The surface this nanobody covers on the Escherichia coli DUF1870 family protein is mostly helical. One helix presents a tryptophan and runs into a short polar loop, while another offers a mix of charged, polar and greasy side chains.

Target sequence: MNAYELQALRHIFAMTIDECATWIAQTGDSESWRQWENGKCAIPDRVVEQLLAMRQQRKKHLHAIIEKVMTPTY

Starting nanobody: QVQLQESGGGSVQAGGSLKLSCAASGRTSSLYPMGWFRQAPGQDREFVATIAYGGNTFYADSVKGRFTISRDNAKNTGYLQMNSLKPEDTAVYYCAALLPFGGRGGFMPLYWGQGTQVTVSS

This is the structural model for those sequences.
Amino acid sequence: MNAYELQALRHIFAMTIDECATWIAQTGDSESWRQWENGKCAIPDRVVEQLLAMRQQRKKHLHAIIEKVMTPTY
Amino acid sequence: QVQLQESGGGSVQAGGSLKLSCAASGRTSSLYPMGWFRQAPGQDREFVATIAYGGNTFYADSVKGRFTISRDNAKNTGYLQMNSLKPEDTAVYYCAALLPFGGRGGFMPLYWGQGTQVTVSS
Repeated sequence: MNAYELQALRHIFAMTIDECATWIAQTGDSESWRQWENGKCAIPDRVVEQLLAMRQQRKKHLHAIIEKVMTPTY
Repeated sequence: QVQLQESGGGSVQAGGSLKLSCAASGRTSSLYPMGWFRQAPGQDREFVATIAYGGNTFYADSVKGRFTISRDNAKNTGYLQMNSLKPEDTAVYYCAALLPFGGRGGFMPLYWGQGTQVTVSS
């Protein structure tokens, strides 16, 4: 995952840098998050793993909404 | 995969206190904020509180000032201290592992505990 993909995912999730630092990185360190989006520092593997889980859950959630029109989920 | 086990539920009189615990296990349990939801009979599950691994918290308006969420990362355990309990706090309380789901305090539960009953009498 590169800095461009990170920034794009944040916009897709509709989150601020402060929210991402608090709830994705879970450090509250917004400056580190800015450095990742600027390409100044490598994105930690733990943060990449969580972002991939969030992206996967977003895909599943959209799929479940589409199927809910045809078959309700519980 | 994450497994969650709640404990500490029970019955108290209004104005009383309870402390709930949530023991988390599994390889990815530290990847997610930990949170609490509650469900009264005939109602939808309601968000109560969440805590990030780093200690930042977010509360529902209905419990602010009365409930305190905390975590012990070494034990992989979260806690919900519930003070000044009211009969309307009566519910099954569920621990959950959460993902952020949009900004402004949106969270999607991924993993649930079995629930623990809290009953507050007048």

Residues are numbered sequentially along each chain, so the nanobody positions follow no antibody numbering scheme. Every structure and outcome here comes from computational prediction, with nothing measured at the bench.

In the starting model, target W23 is surrounded by binder P33, T50, A52, F58, P100 and F107. Target Q26 hydrogen-bonds with the backbone of CDR1 and CDR2, and binder R27 forms a salt bridge with target E49. CDR3 stretches from target A14 and E19 across to A53, M54, Q57 and H61. Each variant is built on, and compared with, the working design, meaning the best one so far.

## Variant 1: S30R

Binder S30, in CDR1, only grazes target Q26. Replacing it with arginine is predicted to be neutral, and the working design stays as it is.

R30 brushes Q26 and target Q50 without forming a salt bridge. The position seems peripheral enough for a long, flexible side chain to point into solvent at little gain or cost.

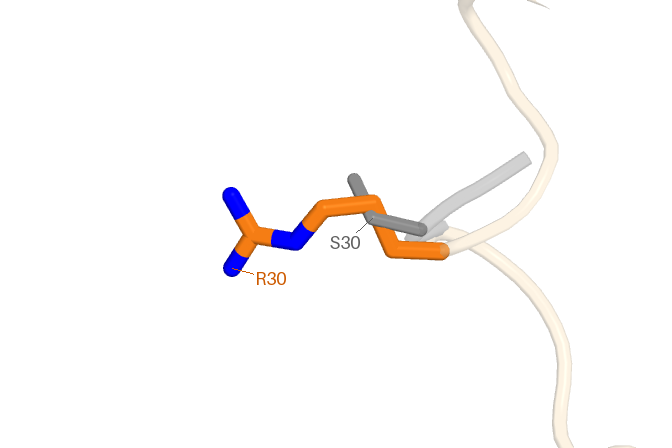
Close-up of S30R with the old side chain in gray and the new one in orange; target residues, blue in these views, are too distant to be drawn here. In every panel, a dashed line is a polar contact in that particular model; the discussion ignores those that don't recur across predictions.

## Variant 2: F101H

In CDR3, binder F101 rests against target H61. A histidine in its place is expected to make no real difference, so F101 stays.

The smaller, more polar ring keeps only a faint contact with H61. That suggests this particular ring-to-ring contact contributes little.

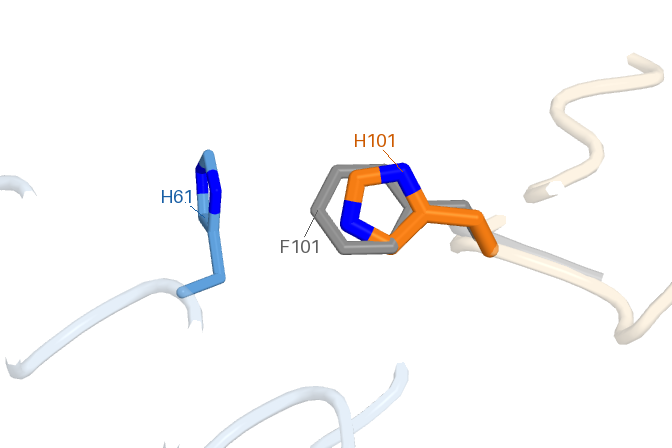
Close-up of F101H with target H61.

## Variant 3: T50R+G54H

Both swaps are in CDR2, where binder T50 lies against target W23 and G54 makes a backbone-to-backbone hydrogen bond with target Q26. Together they are predicted to improve binding, and this becomes the working design.

R50 still contacts W23. H54 preserves the backbone bond, adds a side-chain hydrogen bond to the Q26 backbone, and settles against target T22, Q26, T27 and G28. Elsewhere, binder F101 gains contact with target Q57 and R58, while the backbone of binder R104 loses its bond to target E19.

Histidine covers a loop that glycine had no side chain to reach, and arginine can lie favorably along a tryptophan ring. Either could explain the gain, and since they arrive together neither can claim it alone.

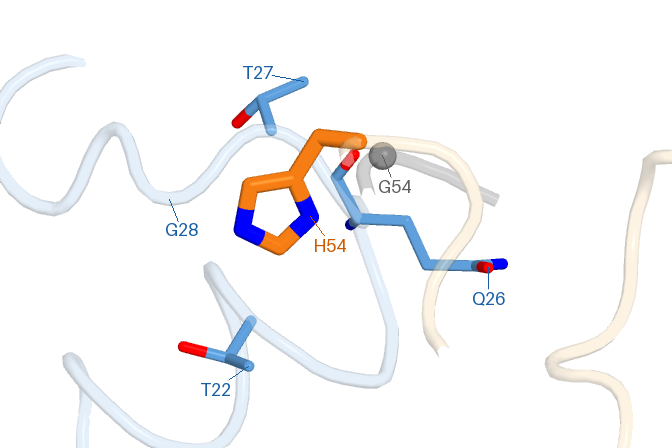
Close-up of G54H with target T22, Q26, T27 and G28.

## Variant 4: Y32T

Binder Y32, in CDR1, makes light contact with target Q26, Q50 and A53. With threonine here, the nanobody is predicted to bind worse, and the tyrosine is retained.

T32 still skims Q26 and Q50 but no longer reaches A53. Nearby, binder R27 loses its salt bridge with target E49, and binder L31 also comes away from E49. The tyrosine may help hold CDR1 in shape, which would make it more important than its light contacts imply.

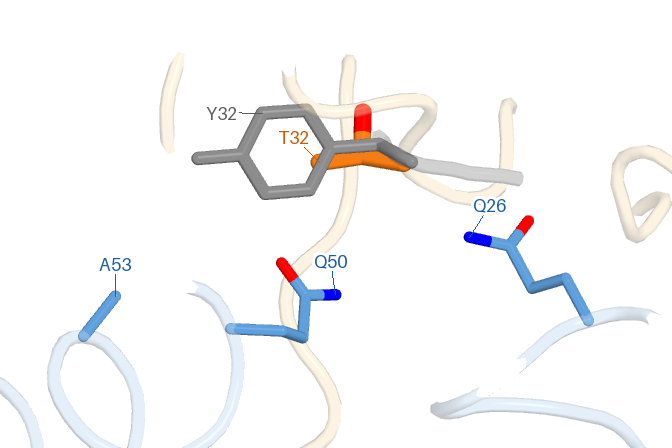
Close-up of Y32T with target Q26, Q50 and A53.

## Variant 5: F58L

Binder F58 is one of the CDR2 residues pressed against target W23. Changing it to leucine is expected to hurt, and the swap is dropped.

L58 touches W23 too, so the contacts alone do not explain the result. A flat phenyl ring probably fits against the indole better than a branched aliphatic side chain does.

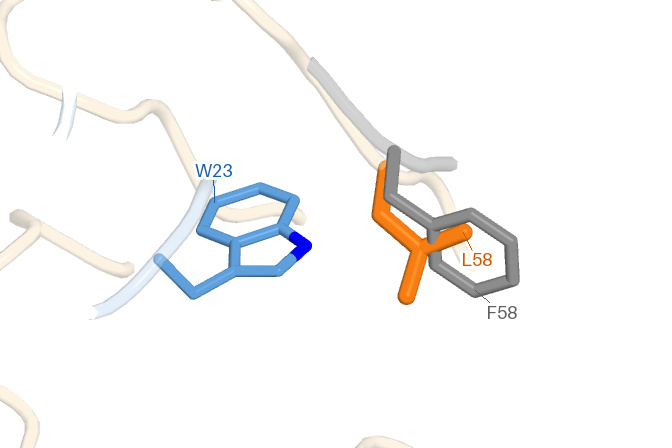
Close-up of F58L with target W23.

## Variant 6: P33G

Binder P33, in CDR1, sits against both W23 and Q26 of the target. Glycine here is predicted to be strongly deleterious, so the proline remains.

The variant cannot be placed reliably on the target, which leaves no new contacts to interpret. Glycine removes the ring that touched these central residues and makes a constrained backbone flexible. Both effects plausibly contribute.

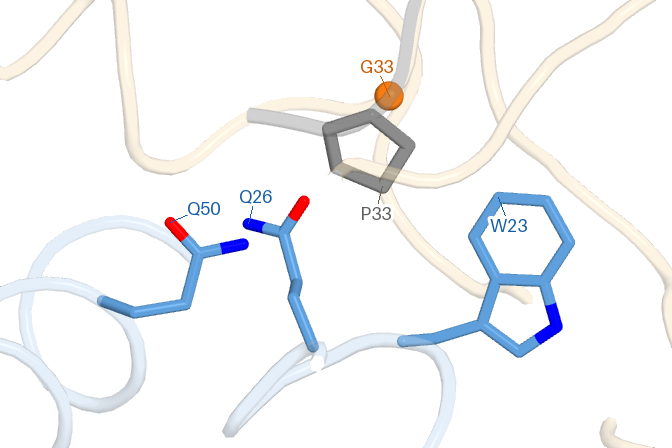
Close-up of P33G with target W23, Q26 and Q50.

## Variant 7: G102L

Binder G102, in CDR3, just reaches target F13. The leucine variant is predicted to bind about as well as the working design and is not carried forward.

L102 finds target T73, near the end of the chain, while binder P100 loses contact with target I24. There is apparently room for a larger residue, but a contact gained at the edge may simply offset one lost nearer the center.

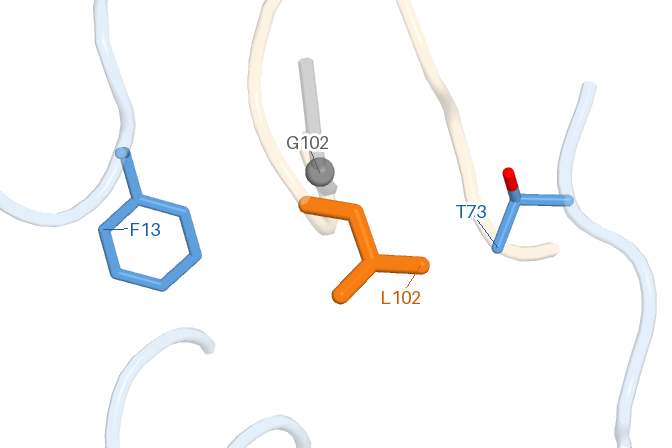
Close-up of G102L with target F13 and T73.

## Variant 8: R50L+T57F

In CDR2, binder R50 lies against target W23, and T57 only skims the same residue. This pair of swaps is predicted to impair binding severely, and both are discarded.

L50 still contacts W23 and F57 remains marginal, but the nanobody shifts on the target. Binder P33 leaves W23, F101 leaves target Q57, and the salt bridge between binder R27 and target E49 breaks. Backbone hydrogen bonds form from binder G103 to target A14 and from binder R104 to target E19, apparently without making up the loss.

Extra hydrophobicity beside W23 seems to be no benefit if the surrounding fit is disturbed. Which swap causes the shift is unresolved.

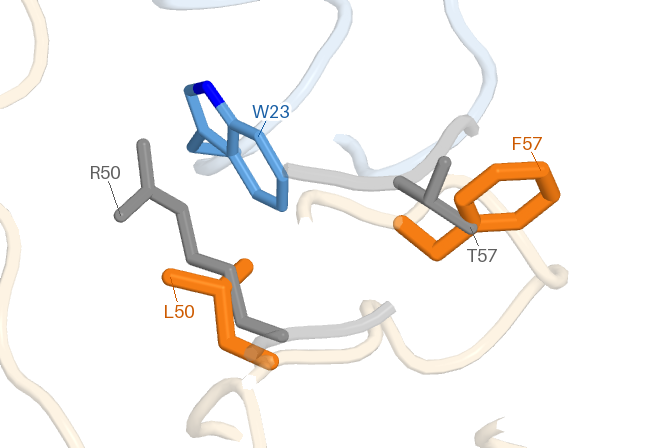
Close-up of R50L+T57F with target W23.

## Variant 9: T28D

Binder T28, in CDR1, has a glancing contact with target E49. Aspartate at this position is predicted to be neutral, leaving the working design unchanged.

D28 puts a negative charge close to E49, and the salt bridge from binder R27 disappears. Both changes look unfavorable, but water may screen the charges at this edge of the site. The result suggests that the salt bridge is dispensable, and that its loss alone does not account for Y32T.

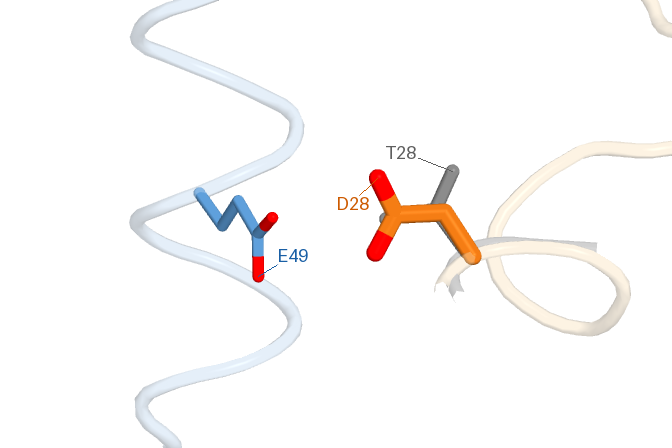
Close-up of T28D with target E49.

## Variant 10: A52S+L99F

Binder A52, in CDR2, is tucked against target W23 and Q26, while L99, in CDR3, lies along target A53, M54 and Q57. The combination is expected to hurt badly, and neither swap is kept.

No dependable bound arrangement emerges. Serine may place a hydroxyl in a snug spot with no partner for it, and phenylalanine may be too bulky for the space along the helix. This variant cannot separate those possibilities.

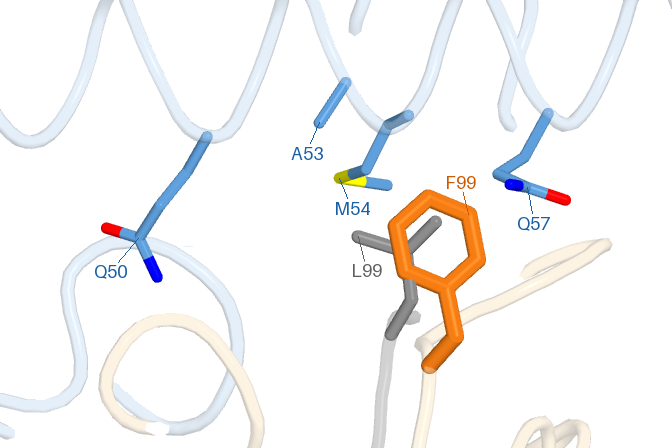
Close-up of L99F with target Q50, A53, M54 and Q57.

## Variant 11: Y53W+P100M

Binder Y53, in CDR2, leans on target Q26 and hydrogen-bonds to it through its backbone. P100, in CDR3, touches target M15, W23, I24 and M54. The double swap is predicted to leave binding about the same, so the working design stands.

W53 reproduces the tyrosine's contacts, as is reasonable when the hydrogen bond comes from the main chain. M100 keeps only W23. Binder F101 moves from target Q57, R58 and H61 to F13 and M54, and binder Y32 closes in on target Q50. CDR3 seems able to rearrange and compensate, although opposing effects of the two swaps could also be cancelling.

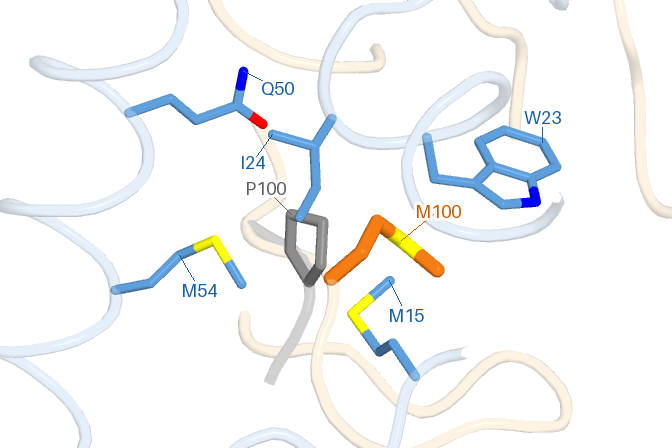
Close-up of P100M with target M15, W23, I24, Q50 and M54.

## Variant 12: N56G

Binder N56, in CDR2, rests on target T22. Removing its side chain is predicted to be beneficial, and G56 joins R50 and H54 in the working design.

The glycine gives up the T22 contact and only brushes target W23, so new contacts do not explain the gain. Glycine may ease the CDR2 turn, or the asparagine may have been crowding the T22 region that binder H54 also covers.

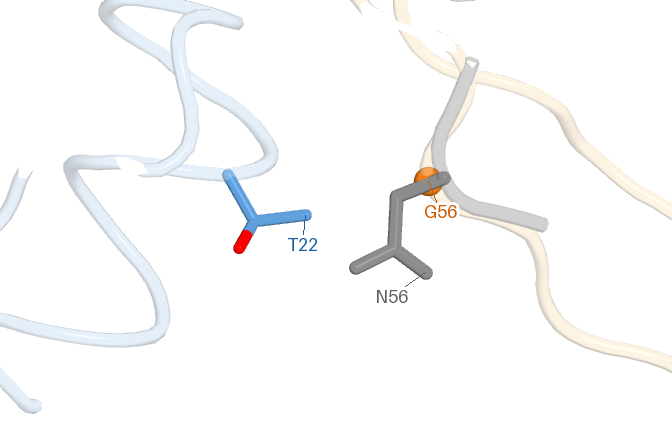
Close-up of N56G with target T22.

## Variant 13: S30Y

Binder S30 still makes only a passing contact with target Q26. A tyrosine here is predicted to impair binding, so the serine stays.

Y30 reaches target R46, and an aromatic ring against arginine would ordinarily look attractive. Since the long arginine was tolerated at position 30, size alone is an unlikely cause. A rigid ring may be harder to accommodate without straining CDR1, though the contacts show no such problem.

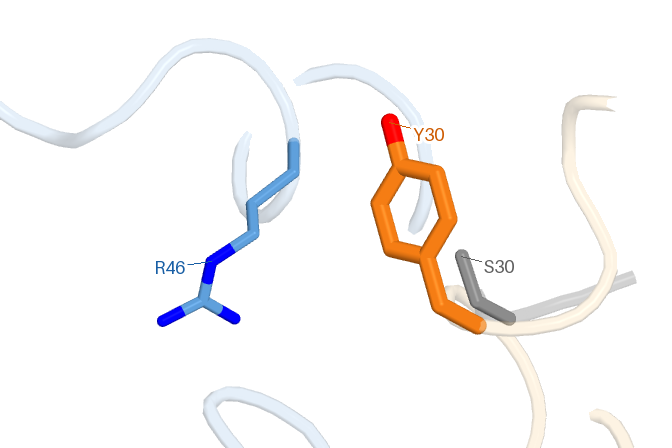
Close-up of S30Y with target R46.

## Variant 14: A52R

In the working design, binder A52 nestles among target T22, W23 and Q26. The arginine variant is predicted to bind far worse and is set aside.

It yields no trustworthy model of the complex. A space suited to a methyl group probably cannot take a long, charged side chain without pushing CDR2 off the target. Target D18 and E19 are in the neighborhood, but the prospect of charge pairing does not rescue the swap.

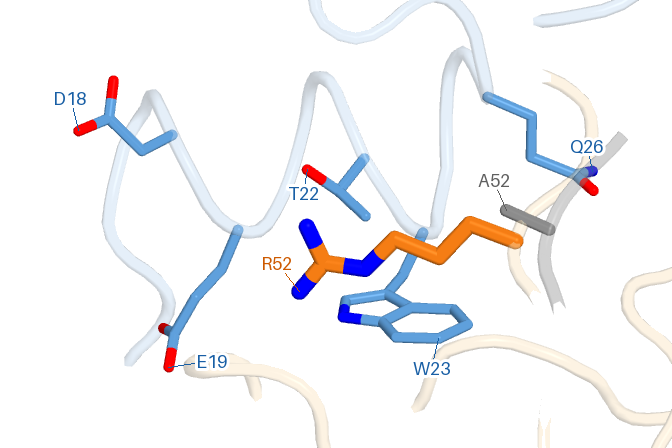
Close-up of A52R laid onto the earlier design's pose, with target D18, E19, T22, W23 and Q26.

## Variant 15: F58I

Binder F58 continues to flank target W23. Isoleucine in its place is predicted to be deleterious, and the phenylalanine is kept.

I58 maintains contact with W23, but the backbone of binder L31 loses its hydrogen bond to target Q50, and binder P100 loses target I24. As with leucine, hydrophobicity alone seems insufficient. A poorer fit here may alter how the other loops sit.

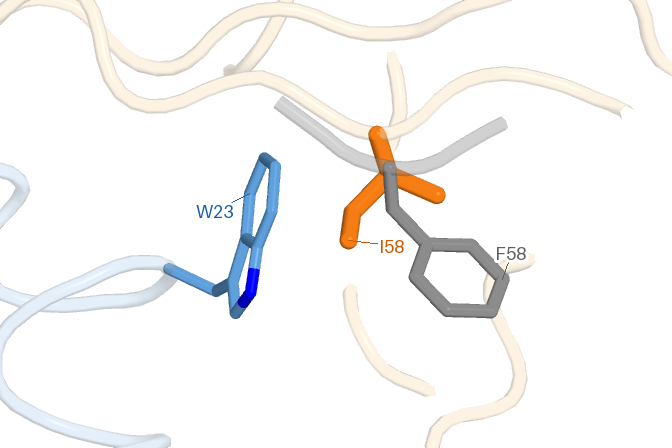
Close-up of F58I with target W23.

## Variant 16: L31N

Binder L31, in CDR1, hydrogen-bonds through its backbone to target Q26 and Q50, with its side chain against target R46 and E49. Asparagine is expected to help, and the variant becomes the working design.

N31 keeps those backbone bonds, lies against R46 and Q50, and adds a hydrogen bond to E49. The backbone of binder S30 now bonds to Q26, and binder Y32 sits closer against Q50. In CDR3, F101 gains target F13 while P100 loses target M15.

The likely reason is a better chemical match. Leucine covered a charged, polar patch without offering it a side-chain hydrogen bond, whereas a similarly sized amide can supply one.

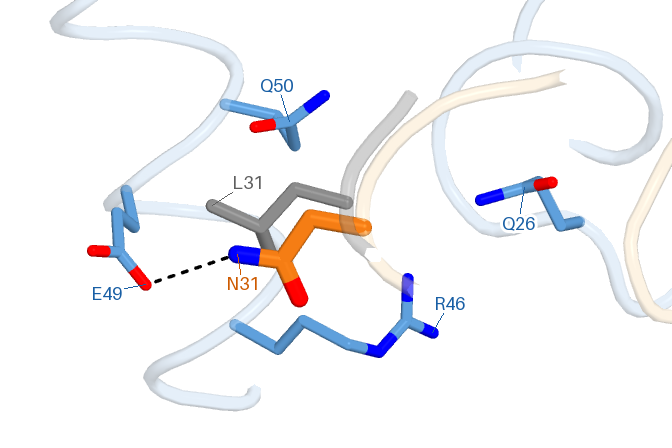
Close-up of L31N with target Q26, R46, E49 and Q50.

## Variant 17: F58Y

This swap adds a hydroxyl to binder F58, whose ring lies against target W23. It is predicted to impair binding and is not adopted.

Y58 still meets W23, and binder A52 gains contact with target T22. However, binder F101 loses target F13, and the backbone bond from binder R104 to target E19, which had returned in the working design, is lost. The hydroxyl may lack room or a partner. Taken with leucine and isoleucine, this suggests a preference for the plain phenyl ring.

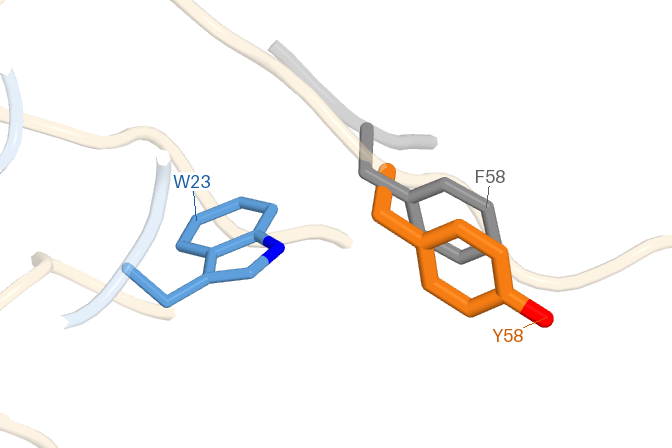
Close-up of F58Y with target W23.

## Variant 18: Y32E+A52Q

Binder Y32 now rests against target Q50, and binder A52 against target W23 and Q26. Changing both is predicted to be highly deleterious, so the working design is unchanged.

The prediction finds no convincing way to dock this variant. Glutamine may overfill position 52, while glutamate removes an aromatic ring from CDR1 and adds negative charge in the region of target E49. Each position has already been sensitive on its own, so either swap could be responsible.

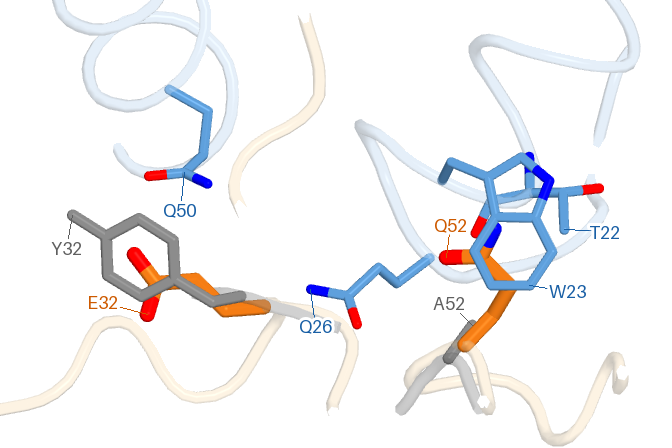
Close-up of Y32E+A52Q laid onto the earlier design's pose, with target T22, W23, Q26 and Q50.

## The final design and what the target wants

The best design is variant 16, which carries L31N+T50R+G54H+N56G. It is predicted to bind far better than the starting nanobody, and its interface is modelled with confidence.

Final sequence: QVQLQESGGGSVQAGGSLKLSCAASGRTSSNYPMGWFRQAPGQDREFVARIAYHGGTFYADSVKGRFTISRDNAKNTGYLQMNSLKPEDTAVYYCAALLPFGGRGGFMPLYWGQGTQVTVSS

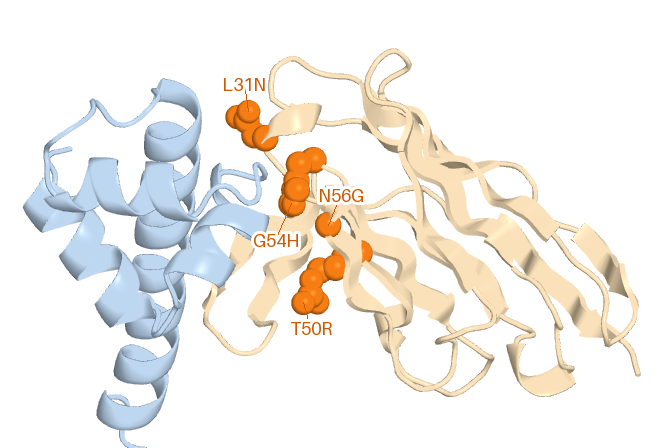
The whole final complex, with the target in pale blue, the binder in pale orange and the side chains that differ from the start as orange spheres.

The predictions favor a close fit around target W23 and Q26. On the binder, that means proline at 33, a small alanine at 52 and phenylalanine at 58, with R50, P100 and F107 completing the surroundings of W23. Backbone hydrogen bonds from binder positions 30, 31, 53 and 54 hold Q26. In CDR2, the favored combination is R50 with H54, whose ring covers target T22 and Q26 to G28, plus glycine at 56.

Against target R46, E49 and Q50, the predictions favor a compact hydrogen-bonding residue at binder position 31, with tyrosine retained at 32. CDR3 covers target A53, M54 and Q57 with L99, and reaches Q57 with M108 and L110 as well, though none of these is tested alone. Binder positions 28, 101 and 102 tolerate the swaps tried, as do 53 and 100 when changed together.

The predictions argue against bulk at binder position 52, glycine at 33, threonine at 32, tyrosine at 30, and leucine, isoleucine or tyrosine at 58. R50L+T57F, A52S+L99F and Y32E+A52Q are also best avoided. Overall, they favor preserving the fit around W23 and matching the polar surface beside it with hydrogen-bonding side chains.